# Reviewing a nanobody interface with LafD

The target is LafD from Vibrio, possibly just one domain of it, and the binder is a 125-residue nanobody. Both the structures and the binding outcomes come from prediction, with nothing measured in the lab.

Target sequence: MESSPKVTSALLKRLTTCIEQATEQQNWDALKQLDMTMGNILRSHPNCLTERALRPDIEQLKLVHRKAFCALKKAACELEKKLENMQSEQERAQAYQLAMTMEY

Starting nanobody: QVQLQESGGGLVQPGGSLRLSCAASGFTIKYYNMGWFRQAPGKEREFVAASISLYDPTNYADSVKGRFTISTDNAKNTVYLQMNSLNSGDTAVYYCAAQPAFNIFLRSPSSYNYWGQGTQVTVSS

Computed backbone of the complex, before any changes:
Amino acid sequence: MESSPKVTSALLKRLTTCIEQATEQQNWDALKQLDMTMGNILRSHPNCLTERALRPDIEQLKLVHRKAFCALKKAACELEKKLENMQSEQERAQAYQLAMTMEY
Amino acid sequence: QVQLQESGGGLVQPGGSLRLSCAASGFTIKYYNMGWFRQAPGKEREFVAASISLYDPTNYADSVKGRFTISTDNAKNTVYLQMNSLNSGDTAVYYCAAQPAFNIFLRSPSSYNYWGQGTQVTVSS
């Protein structure tokens, strides 16, 4: 069941930094890839969430995950408002493609 | 091993209520986001509701907001969907699903790893 690499503090810190950077840059494609990667890691190593040695890293990961979720939700809401005001089909099509990327 | 088992479906009159249950085994729902999806005949499976395990409130499809409530009971390892003010548009097979905690993308069926077999809900006069 266990994948080859173990979940380490270094791995969690790396993921935290990548998620934070993707969120600040509003890079939703990168964030989606990180989400898939993190999901695979956690599914392979579910006990990492309760491991005492990793607790500080898990808590920091929770903070940036919450920031990412809030940023995605805010961006999706702002895009929806822009869609209501758009008059060009080209603008609407481009905005729709972005909304599909942000499927949260 | 990992198993999700829905129950509580059935036939109900318009305006009525049902409560669906999903019992999980082989993993602890505390560390997962739990979701409900539904599929009507001839349609694609669509998102209904999700519970974010670690910190945030629930997320609902627009068509069910105010009528449906998702909740969890960690001690029973069970997730629920309370369905009120049902109408014919709610007729579908309802599926319970799970994805790991920290997943941000809650509404895509492809982001969920574990699925129940479904329970039929039929709203008819």

Residues are numbered sequentially along each chain, with no antibody scheme applied. In the starting design, CDR3 lies against the target's helices, with binder P100 through L106 covering a largely nonpolar surface that includes target L31, M38, L42, L61, F69 and L72. CDR2 sits by target K62, H65, R66 and F69, while CDR1 reaches target L49 and T50. Each round alters the working design, the best so far, and is judged against it.

## CDR2 and the pocket around target H65

Round 1 makes the swap L54D in CDR2, where the leucine rests against target K62. Predicted affinity falls, and the leucine stays. The model cannot place the variant reliably. Aspartate might seem a natural partner for lysine, but the useful contact is probably with the lysine's hydrocarbon stem.

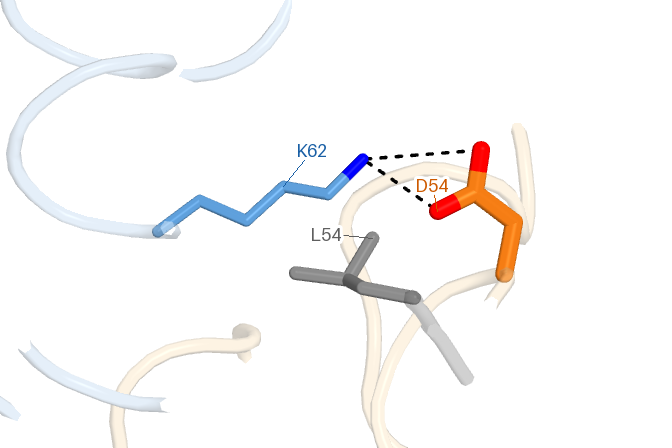
L54D beside target K62, with the old side chain in gray, the new one in orange and target residues in blue. Throughout, dashed lines are the polar contacts of just the one model drawn; the text follows the consensus of the predictions, so the two can differ.

Round 2 tries F102Y. The phenylalanine occupies a pocket formed by target M38, L42, L49, L61, K62 and H65, and makes a backbone hydrogen bond to that histidine. The variant ranks far lower and is dropped. Its pose is uncertain, but the added hydroxyl plausibly lacks room or a partner in this mostly nonpolar space.

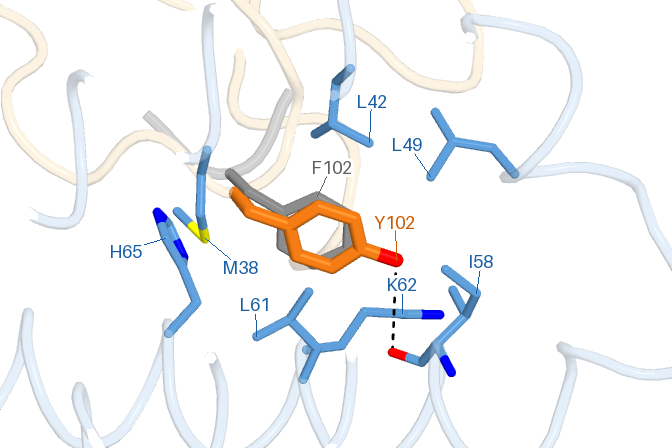
F102Y among target M38, L42, L49, L61, K62 and H65.

In round 3, N103T replaces an asparagine that touches target D35 and hydrogen-bonds to both its side chain and backbone. Predicted affinity rises, and T103 enters the working design. The threonine makes a backbone hydrogen bond to target H65. Binder F105 gains one to target D35 and binder S108 bonds to target E103, while binder I104 leaves target L31. The benefit may come from the loop settling differently as a whole.

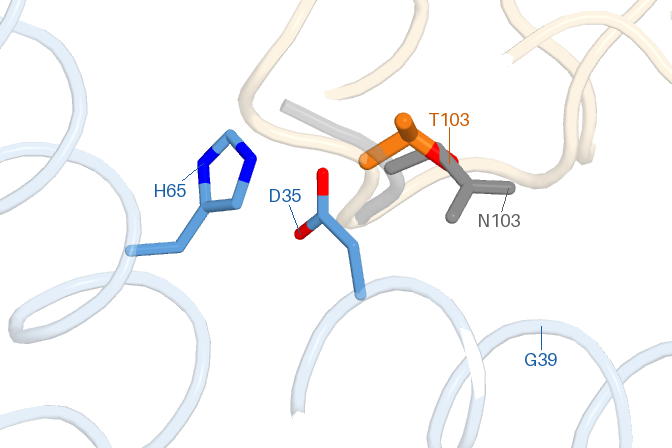
N103T with target D35, G39 and H65.

Round 4 combines F102D+T103S, changing the pocket phenylalanine and the threonine bonded to target H65. The pair is computed to be highly unfavorable and is discarded. No dependable pose emerges. Burying a charge among nonpolar residues is a likely cost, though the serine's share cannot be separated out.

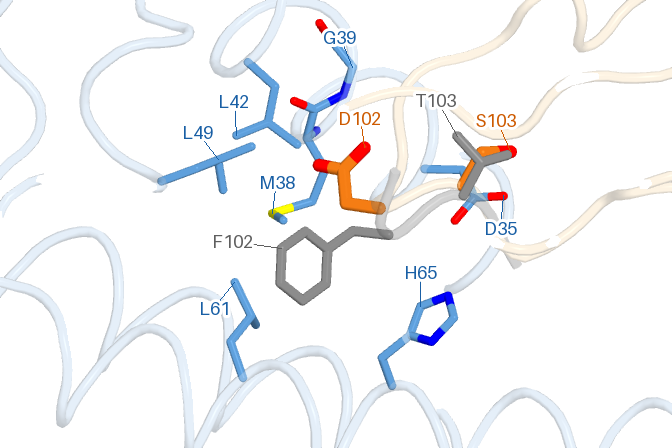
F102D+T103S overlaid on the earlier pose, near target D35, M38, L42, L61 and H65.

Round 5 brings Y55E+F102L. The tyrosine lies against target H65 and R66 and hydrogen-bonds to the histidine, while the phenylalanine fills the pocket. This design ranks higher, so both swaps carry forward. E55 forms a salt bridge with target R66, and L102 contacts target M38, L61, K62 and H65. Binder I52, L54 and S108 each give up an interaction. Charge pairing and a more compact pocket residue are both plausible benefits, but neither is tested alone.

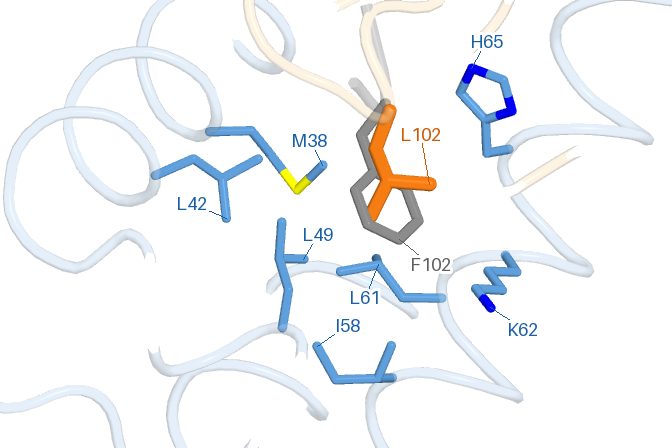
The F102L swap among target M38, L42, L61, K62 and H65.

## CDR3 along the target's helices

Round 6 pairs L102V+F105Y. The leucine sits in the pocket, and the phenylalanine lies against target L31, K32 and L72, with a backbone hydrogen bond to target D35. Predicted affinity falls sharply, and neither swap is kept. The model finds no convincing placement. Valine may reach too little of the pocket, the hydroxyl may fit poorly, or both.

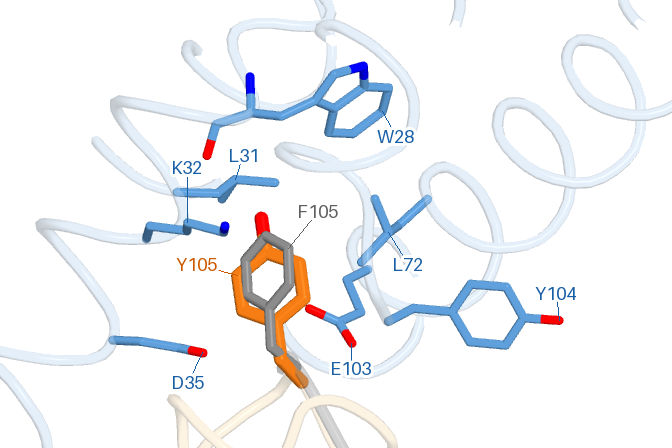
F105Y overlaid on the earlier pose, with target L31, K32, D35 and L72.

For round 7, P100D changes a proline that touches target G39, L42 and R43. The result ranks much lower, leaving the proline in place. The complex cannot be modelled with confidence. Despite the nearby arginine, this spot probably suits a compact nonpolar residue, and proline may also hold the loop in shape.

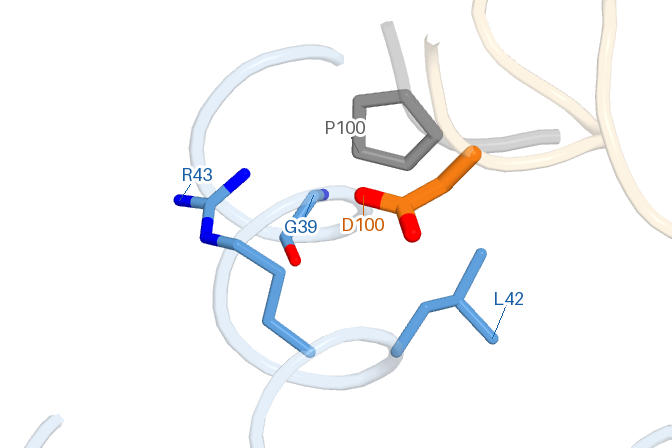
P100D next to target G39, L42 and R43.

Round 8, F105G, removes the ring lying against target L31, K32 and L72. The swap is computed to be strongly unfavorable and is set aside. With no trustworthy pose to inspect, the likely explanation is lost nonpolar contact, perhaps worsened by a more flexible backbone.

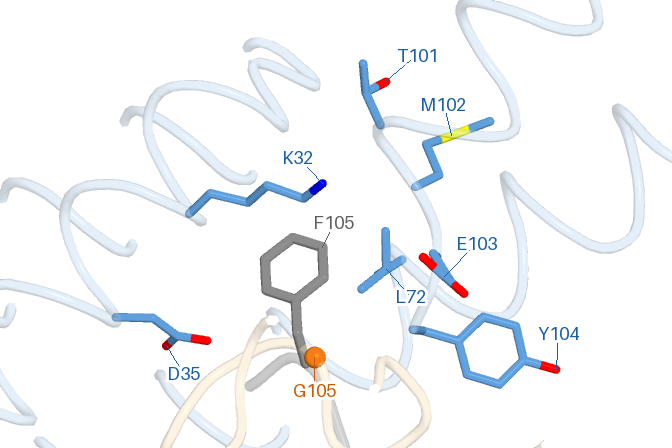
F105G overlaid on the earlier pose, near target K32, D35 and L72.

Round 9 tests P100Q, again at the proline beside target G39, L42 and R43. Predicted affinity falls, so proline remains. Glutamine reaches the same target residues, but binder T103 loses its backbone hydrogen bond to target H65. Together with the aspartate result, this suggests that proline contributes loop geometry as well as contact.

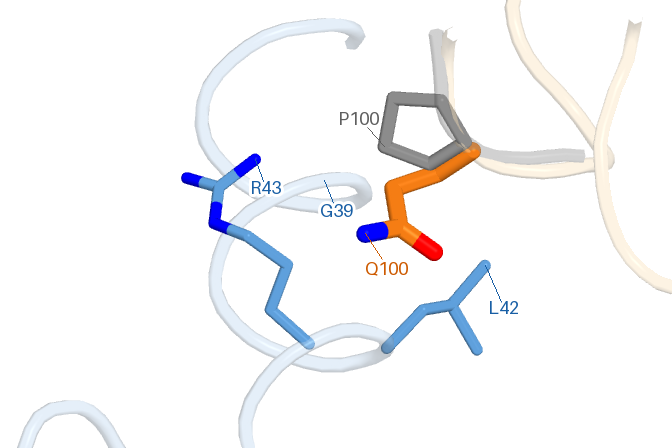
P100Q next to target G39, L42 and R43.

In round 10, L102G+P109W alters the leucine touching target M38, L61, K62 and H65, along with a proline that only grazes target E103. The combination ranks far lower and goes no further. Its placement is unresolved. An emptied pocket could account for that, but so could a bulky tryptophan disturbing the loop.

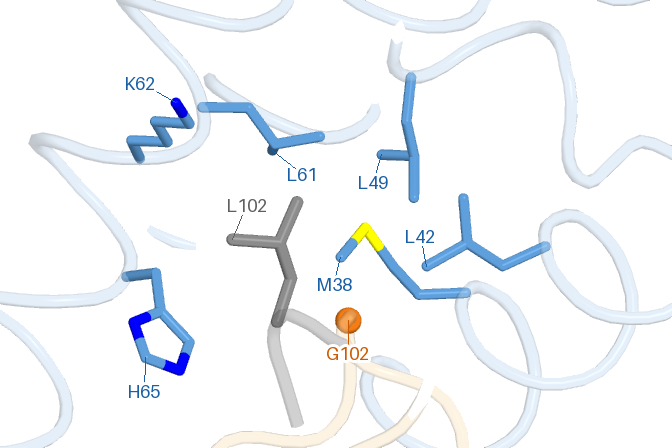
L102G overlaid on the earlier pose, among target M38, L42, L61, K62 and H65.

Round 11 applies F105V to the phenylalanine that meets target L31, K32, D35 and L72. Predicted affinity drops steeply, and the ring is retained. Valine loses those contacts and touches target Y104 instead. The salt bridge from binder E55 and the backbone hydrogen bond from binder T103 also vanish. Nonpolar character alone seems insufficient here: the ring's size and shape may help seat the whole interface.

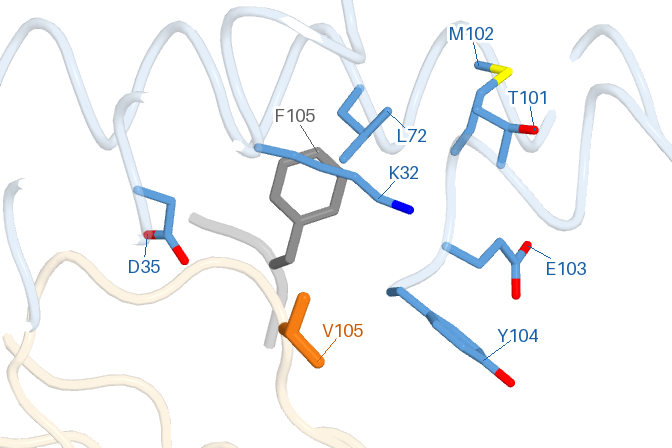
F105V near target K32, D35, L72 and Y104.

Round 12 introduces I104P. The isoleucine nestles against target D35, H65 and A68, with a backbone hydrogen bond to the aspartate. This is computed to be very unfavorable, and isoleucine stays. No reliable pose is found. Proline has no backbone NH to donate and restricts the chain's angles, either of which could spoil the fit.

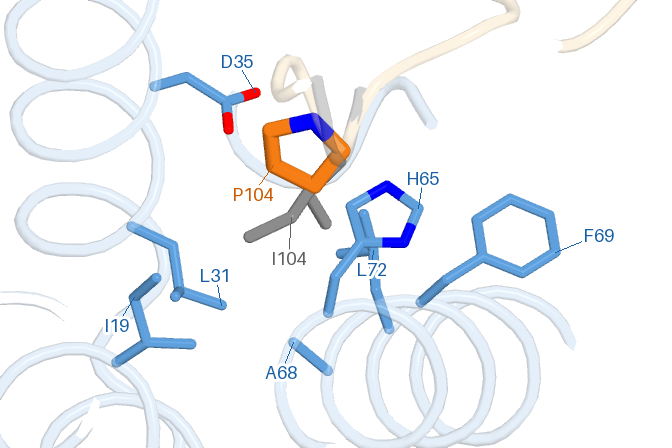
I104P overlaid on the earlier pose, near target D35, H65, A68 and F69.

## The target's tail and the rim of the site

Round 13 makes R107M, where the arginine lies along target Y104 and the two backbones share a hydrogen bond. Predicted affinity is essentially unchanged, so the working design keeps arginine. Methionine still touches the tyrosine, without the bond. Binder L54, P57 and N59 gain interactions while binder P100 and T103 lose some. These shifts may offset one another, and the positive charge appears dispensable.

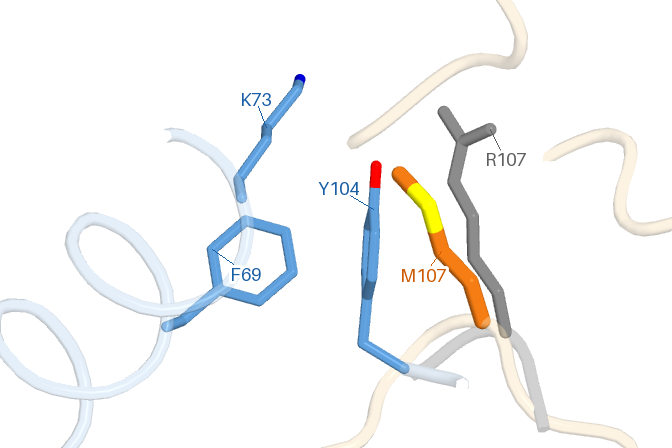
R107M with target F69, K73 and Y104.

Round 14 tries S108G at a serine resting against target E103. The variant ranks about level and is not adopted. Glycine only brushes the glutamate, while binder F105 adds contact with target D35. The serine side chain probably contributes little.

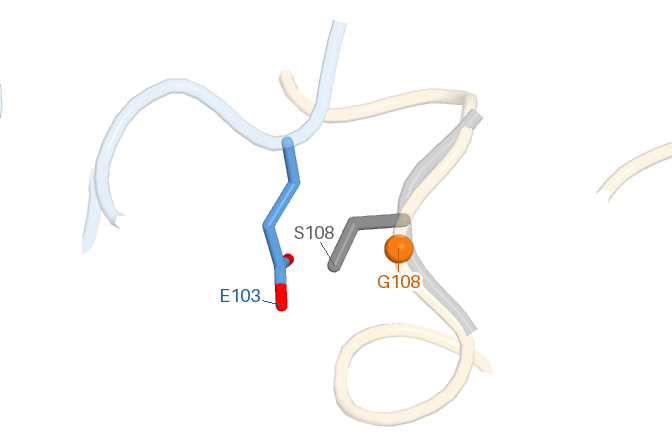
S108G beside target E103.

In round 15, P57D replaces a CDR2 proline with no consistent target contact. The swap is computed to be favorable and joins the working design. Aspartate makes no lasting contact either, although binder F105 now touches target E103. The contacts do not explain the gain; altered loop shape or long-range attraction to the target's basic residues are only possibilities.

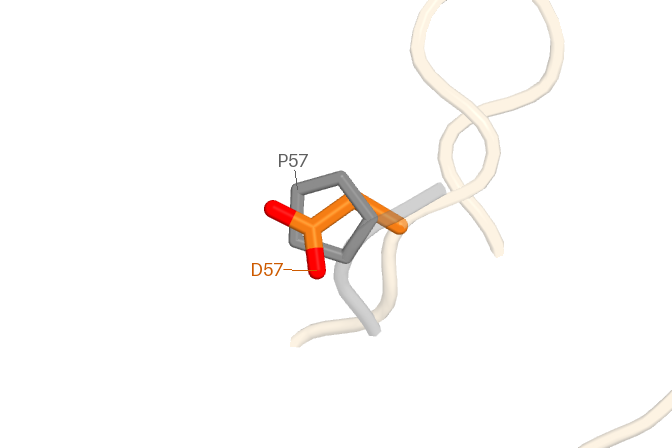
P57D, with no target residue close enough to be drawn.

Round 16 makes Y31R in CDR1, where the tyrosine leans on target L49 and T50. Predicted affinity holds about steady, and tyrosine is kept. Arginine contacts target P46 and L49 and hydrogen-bonds to target N47, apparently trading one set of rim interactions for an equivalent one.

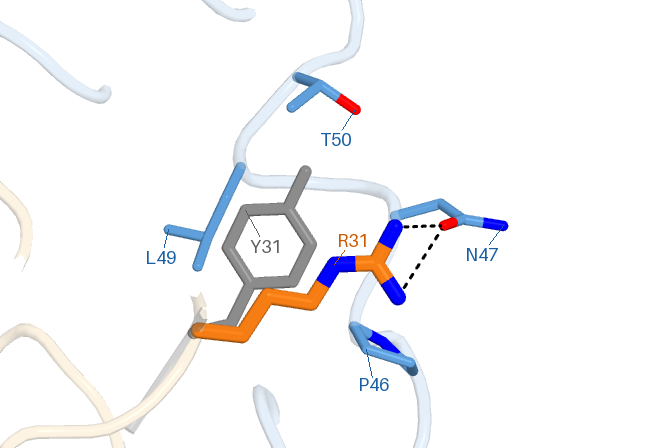
Y31R near target P46, N47, L49 and T50.

## The resulting complex

The best design overall carries Y55E+P57D+F102L+N103T. It ranks far higher than the start, and its interface is predicted with confidence.

Final nanobody: QVQLQESGGGLVQPGGSLRLSCAASGFTIKYYNMGWFRQAPGKEREFVAASISLEDDTNYADSVKGRFTISTDNAKNTVYLQMNSLNSGDTAVYYCAAQPALTIFLRSPSSYNYWGQGTQVTVSS

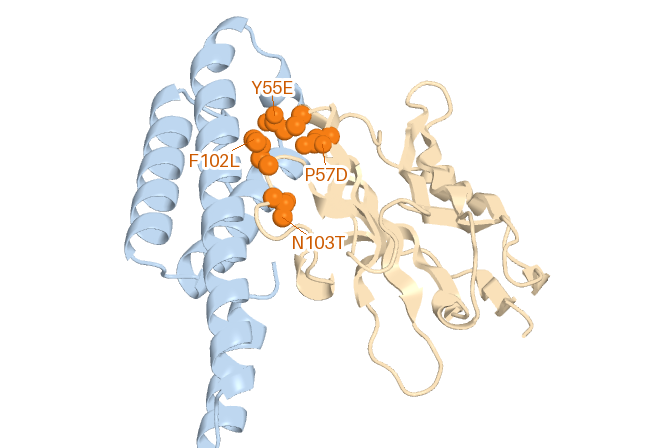
The whole final complex, with the target in pale blue, the binder in pale orange and side chains that differ from the start as orange spheres.

## What LafD wants from a binder

The predictions favor an interface carried by nonpolar CDR3 residues. Binder position 102 suits leucine or phenylalanine in the pocket around target M38, L42, L61 and H65. Tyrosine there is computed to be unfavorable, as are aspartate, valine and glycine, though those three appear only alongside other swaps. Binder position 105 favors phenylalanine against target L31, K32 and L72, and shrinking it carries a large predicted cost.

The loop's backbone appears to matter too. The model prefers proline to aspartate or glutamine at binder 100, threonine to asparagine at 103, and isoleucine to proline at 104. In the final complex, binder I104 and F105 both make backbone hydrogen bonds to target D35.

In CDR2, the predictions favor leucine at 54 against target K62 and aspartate at 57. They also accommodate glutamate at 55 paired with target R66, though its own contribution is unknown. Binder positions 31, 107 and 108 each tolerate the one alternative tried. Avoid adding an acid simply because a basic target residue is close: at binder 54 and 100, replacing a nonpolar contact that way lowers predicted affinity.